Researcher: How does a small protein hold on to a surface that offers an exposed strand edge, a hydrophobic patch and a rim of mixed charges? That is the problem on elongation factor Ts from Campylobacterales, and the starting binder is a 71-residue miniprotein.

Target sequence: MAGVTPQLIKELREMTGAGMMDCKNALNETNGDLDKAVQALREAGLGKAAKKAGNVAAEGLISVLVNSDNTKAVLLELNSQTDFVAKNENFVNLTKEITTHALNNGIADAQTLASSEINGEEFQTYLNEKIATIGENLVARKLSLVSGQVV

Starting binder: MYFFSKRDVRRFIKKAEEEGEFDDDFVIKTEDDFFDFLVKANAQGKFLKVLKILKQGKPGKTHKKLIKLLQ

Modeller: The binder's first strand pairs with the target's backbone at I62 and V64. Its first helix faces acidic residues, while its second and third cover the hydrophobic face of the target's sheet. All structures and outcomes here are computed, and none is confirmed by experiment. Each mutant is compared with the parent sequence, meaning the best design so far.

Researcher: Does R10E, in the binder's first helix, improve recognition of the target?

Modeller: No, predicted recognition is unaffected. R10 forms a salt bridge with the target's E59, whereas glutamate finds no lasting partner. The binder's R7 takes up a bridge to E59, which may compensate. The parent sequence stays.

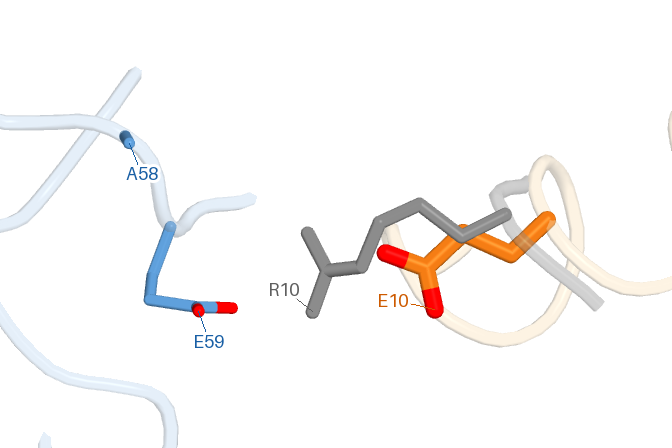
R10E beside target A58 and E59, with the old side chain gray, the new one orange and target residues blue. Here and below, any dashes link polar atoms that lie close in one sampled model; the text goes by what most predictions agree on, which may be fewer bonds.

Researcher: Does R7K with R10Y, both in that helix, weaken or strengthen binding?

Modeller: The pair weakens predicted binding and is dropped. R7 bridges to the target's D83, but lysine only grazes D83 and E59, and tyrosine gives up the bridge from position 10. Losing both charge pairs may be the cost, though the substitutions cannot be judged separately here.

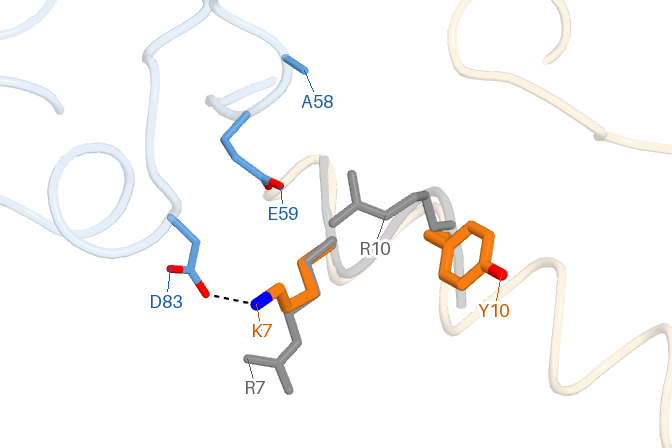
R7K and R10Y with target A58, E59 and D83.

Researcher: Could F3L and S5N, on the binder's strand, cost it some grip?

Modeller: No, the modelled grip stays as before, and so does the parent sequence. F3 lies against the target's L61, S63, V92, T95 and K96, of which the smaller leucine keeps only S63. Asparagine, however, hydrogen-bonds to the target's D83, which serine hardly reaches. A loss and a gain may be cancelling.

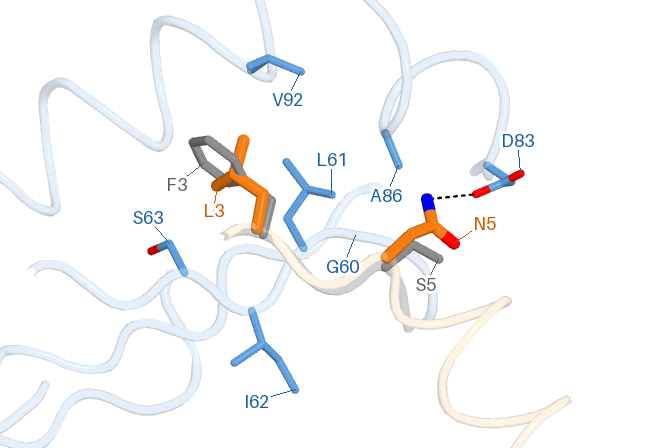
F3L and S5N among target L61, S63, D83 and V92.

Researcher: Does S5Y alone improve recognition?

Modeller: Yes, predicted recognition improves. Serine only skims the target's G60, L61 and D83, while tyrosine rests against L61, A86 and K87. The ring probably covers nonpolar surface that serine is too short to reach, including perhaps the hydrocarbon stem of that lysine. The binder's K6 also gains a hydrogen bond to the target's N79. S5Y enters the parent sequence.

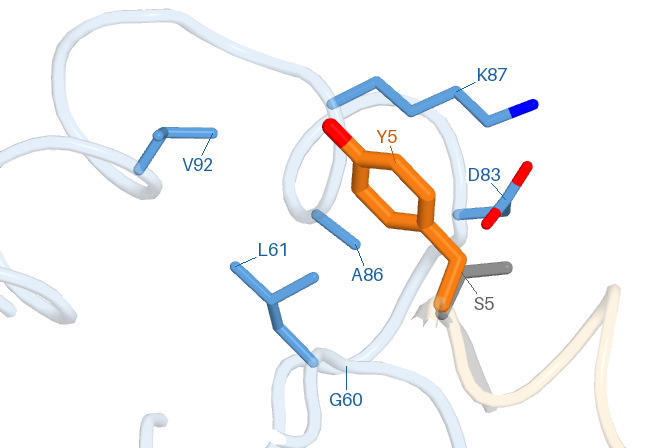
S5Y with target L61, A86 and K87.

Researcher: Does K6A with R10I, in the first helix, weaken or strengthen binding?

Modeller: Predicted binding weakens sharply, and neither is kept. Alanine preserves the backbone hydrogen bond to the target's G60, but loses lysine's salt bridge to E77 and hydrogen bond to N79. Isoleucine gives up the E59 bridge and just brushes the target's A58. Since R10E is tolerated, I suspect the missing lysine matters more, but this pair does not prove it.

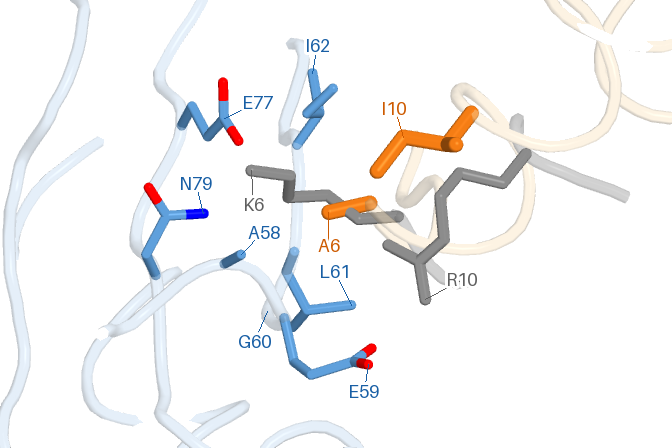
K6A and R10I near target A58, E59, G60, E77 and N79.

Researcher: Could K6H, together with V39N in the second helix, cost some grip?

Modeller: Yes, the computed grip loosens, so the pair is set aside. Histidine hydrogen-bonds to the target's E77 and N79 but, being mostly neutral, does not replace the salt bridge. Asparagine trades valine's hydrophobic contact with the target's L75 for a hydrogen bond to S144. Either exchange could be responsible.

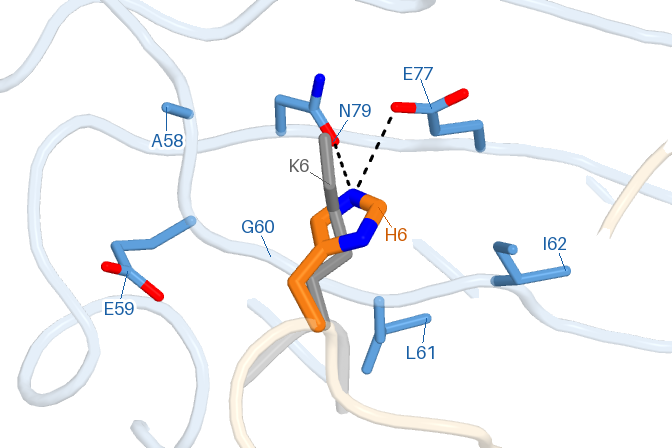
K6H with target E59, G60, E77 and N79.

Researcher: Does V27E, in a binder loop, improve recognition?

Modeller: No, predicted recognition worsens, and valine stays. Neither side chain has a lasting contact with the target. The binder's F47 and L48 shift toward the target's V150, but the contacts do not clearly explain the decline.

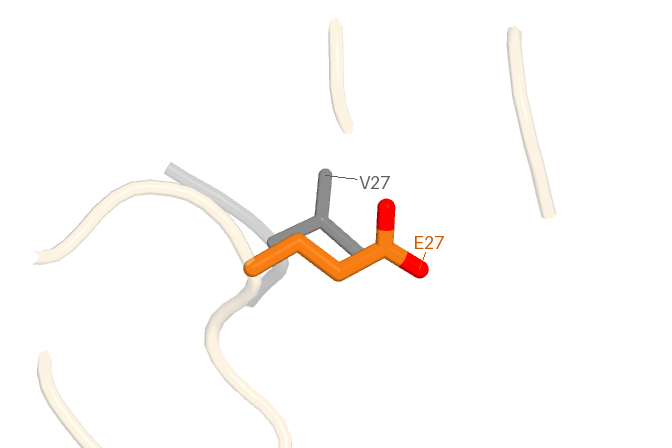
V27E, with no target residue near enough to draw.

Researcher: Does F4W, on the strand, weaken or strengthen binding?

Modeller: It weakens binding in the prediction and is not retained. Both residues make the same backbone hydrogen bond to the target's I62, but the binder's neighbouring F3 loses touch with the target's V92 and K96. The bulkier ring may disturb how the strand sits.

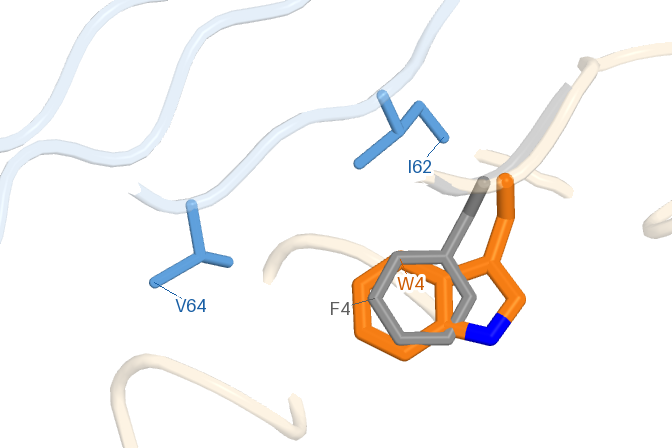
F4W beside target I62 and V64.

Researcher: Could F3M, with D32V in the second helix, cost some grip?

Modeller: Yes, the grip is predicted to loosen, and the parent sequence stands. Methionine keeps phenylalanine's partners and adds the target's T95. Valine abandons aspartate's salt bridges to the target's R141 and K142, although it also removes a negative charge near E77. The lost bridges are the likelier cause, but neither substitution appears alone.

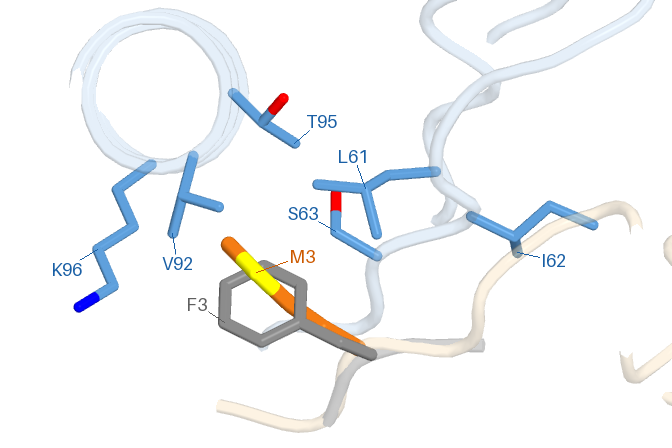
F3M among target L61, S63, V92, T95 and K96.

Researcher: Does R7K, with D36K in the second helix, improve recognition?

Modeller: No, modelled recognition worsens, so both are left behind. K7 still touches the target's D83 but lacks arginine's salt bridge. D36 pairs with the target's K142, and lysine in its place has no partner. A positive charge plausibly suits that basic neighbourhood poorly, though either lost bridge could contribute.

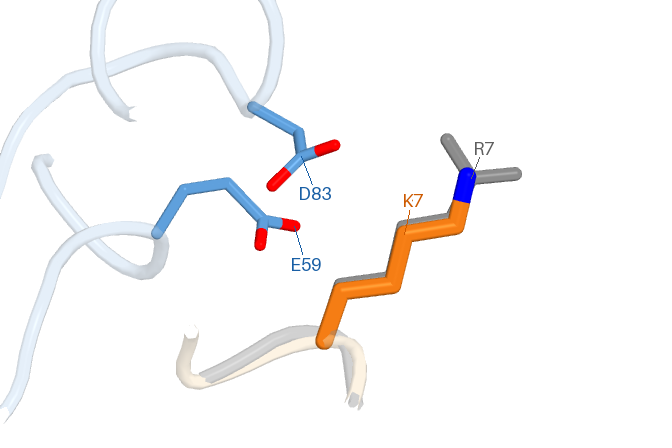
R7K with target E59 and D83.

Researcher: Does F47W, in the third helix, weaken or strengthen binding?

Modeller: It weakens predicted binding, and phenylalanine remains. F47 nestles among the target's V64, A73, L75, V146 and V151. Tryptophan keeps V64 and A73 and reaches V66, but loses the others, while the binder's N42 loses its hydrogen bond to the backbone of target S147. The larger ring seems to fit this patch less well.

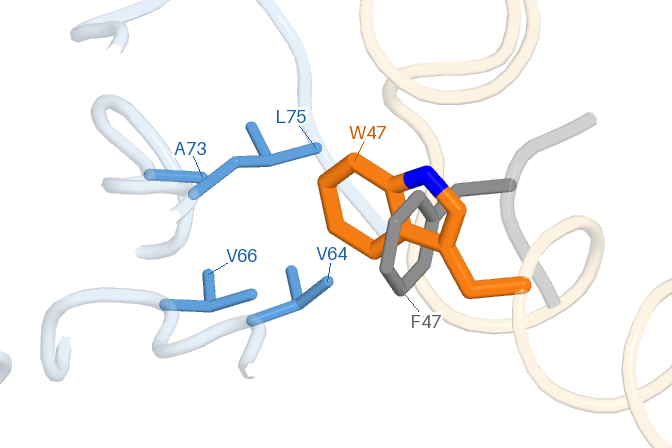
F47W with target V64, V66, A73 and L75, the old binder overlaid on the new pose.

Researcher: Could D32H and D36A cost some grip?

Modeller: Yes, the computed grip loosens, and the aspartates stay. Histidine offers a hydrogen bond to the target's K142 in place of bridges to R141 and K142, and alanine loses its position's K142 bridge. Every mutant so far that removes either aspartate fares worse, suggesting that this basic patch favors acidic partners.

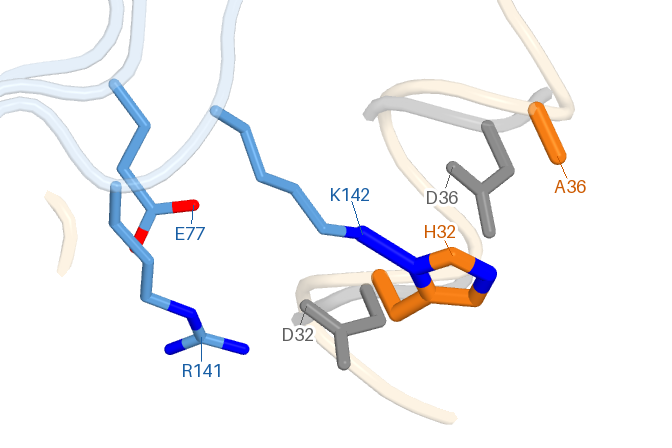
D32H and D36A with target E77, R141 and K142.

Researcher: Does M1L, at the binder's N-terminus, improve recognition?

Modeller: No, recognition is predicted to worsen, so methionine is retained. It lies against the target's L65, K96 and T99, and leucine no longer reaches T99. Farther away, the binder's F47 and L48 lose contacts with the target's V151. Which loss matters is unclear.

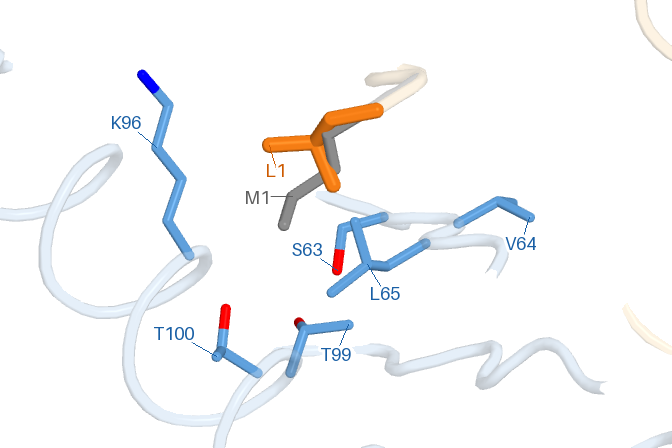
M1L near target L65, K96 and T99.

Researcher: Does M1T weaken or strengthen binding?

Modeller: Neither; predicted binding is steady, and the parent sequence is unchanged. Threonine only grazes the target's V64 and L65, giving up more contact than leucine does. Lost contact at position 1 therefore does not explain the leucine result, and methionine appears dispensable.

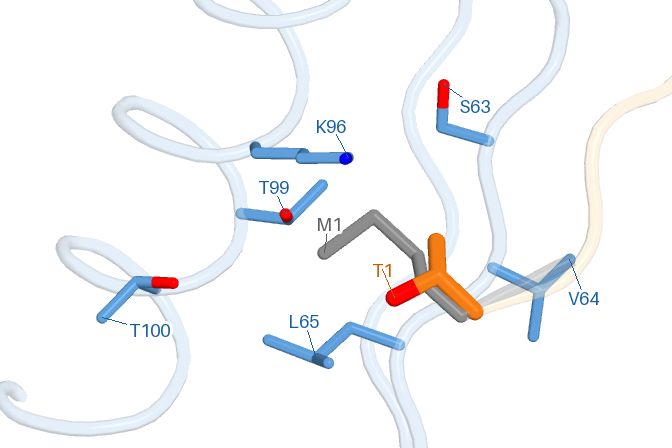
M1T near target V64, L65, K96 and T99.

Researcher: Could V9I in the first helix, with N42L in the second, cost some grip?

Modeller: No, the modelled grip tightens, and both join the parent sequence. Isoleucine reaches the target's I62, where valine has no lasting contact. N42 touches the target's V146 and V151 and hydrogen-bonds to the S147 backbone. Leucine gives up that bond and V151, but settles among V64, A73, L75, V146 and V150. Burying more hydrophobic surface probably outweighs the lost bond, although the credit cannot be divided between the substitutions.

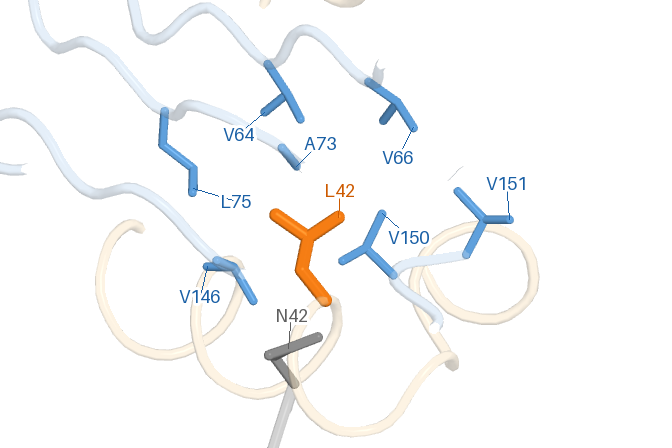
N42L among target V64, A73, L75, V146 and V150.

Researcher: Does R7K, with F22S in a loop, improve recognition?

Modeller: No, predicted recognition is unaffected, and neither is adopted. Lysine again touches the target's D83 without a salt bridge, and position 22 stays clear of the target either way. That bridge seems expendable in this parent sequence, which cautions against blaming R7K alone for the earlier declines.

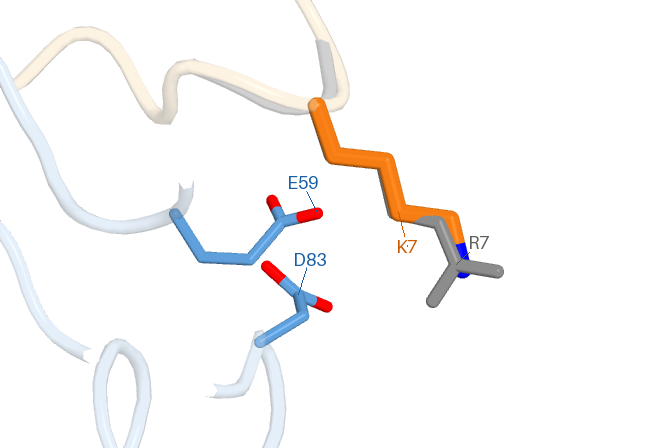
R7K beside target E59 and D83.

Researcher: Does D23E, in the same loop, weaken or strengthen binding?

Modeller: Neither; computed binding holds steady, and aspartate stays. The substitution keeps the charge and adds a methylene, and neither residue makes lasting contact with the target.

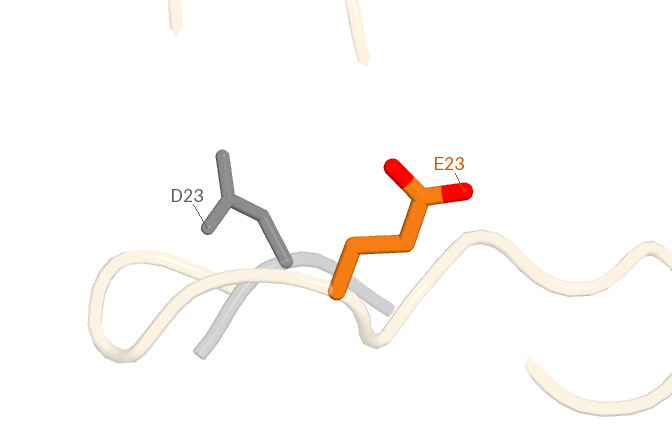
D23E, with no target residue within drawing range.

Researcher: Which design comes out best overall?

Modeller: The one carrying S5Y, V9I and N42L. It is predicted to bind far better than the starting design, with a confidently modelled interface.

Final binder: MYFFYKRDIRRFIKKAEEEGEFDDDFVIKTEDDFFDFLVKALAQGKFLKVLKILKQGKPGKTHKKLIKLLQ

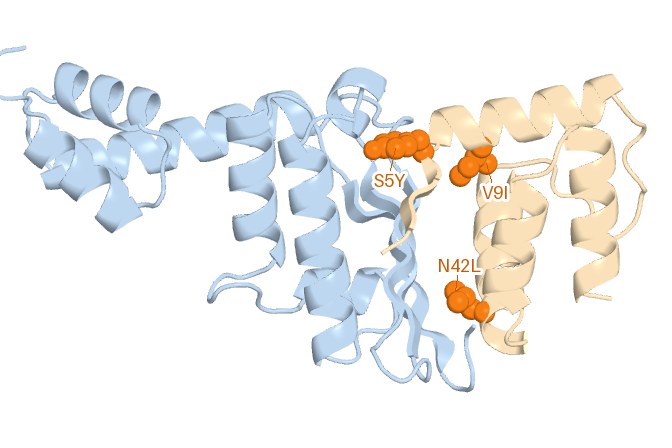
The final complex, with the target pale blue, the binder pale orange and side chains that differ from the start as orange spheres.

Researcher: What does this target want from a binder?

Modeller: The predictions favor a strand paired with the target's I62 and V64, flanked by well-fitted hydrophobic side chains. On the binder, that means tyrosine at position 5 against the target's L61, A86 and K87, and isoleucine at 9 together with leucine at 42 on the sheet. The binder's F35, L38, V39 and F47 complete that hydrophobic cover.

Around it, they favor lysine at binder position 6 for the target's E77 and N79, and aspartates at 32 and 36 for its R141 and K142, though that evidence comes from paired substitutions. Binder positions 1, 3, 7 and 10 tolerate some changes, depending on the replacement and its context. The predictions argue against stripping away those favored charges, against tryptophan at 4 or 47, and against leucine at 1 or glutamate at 27, whose costs the contacts leave unexplained.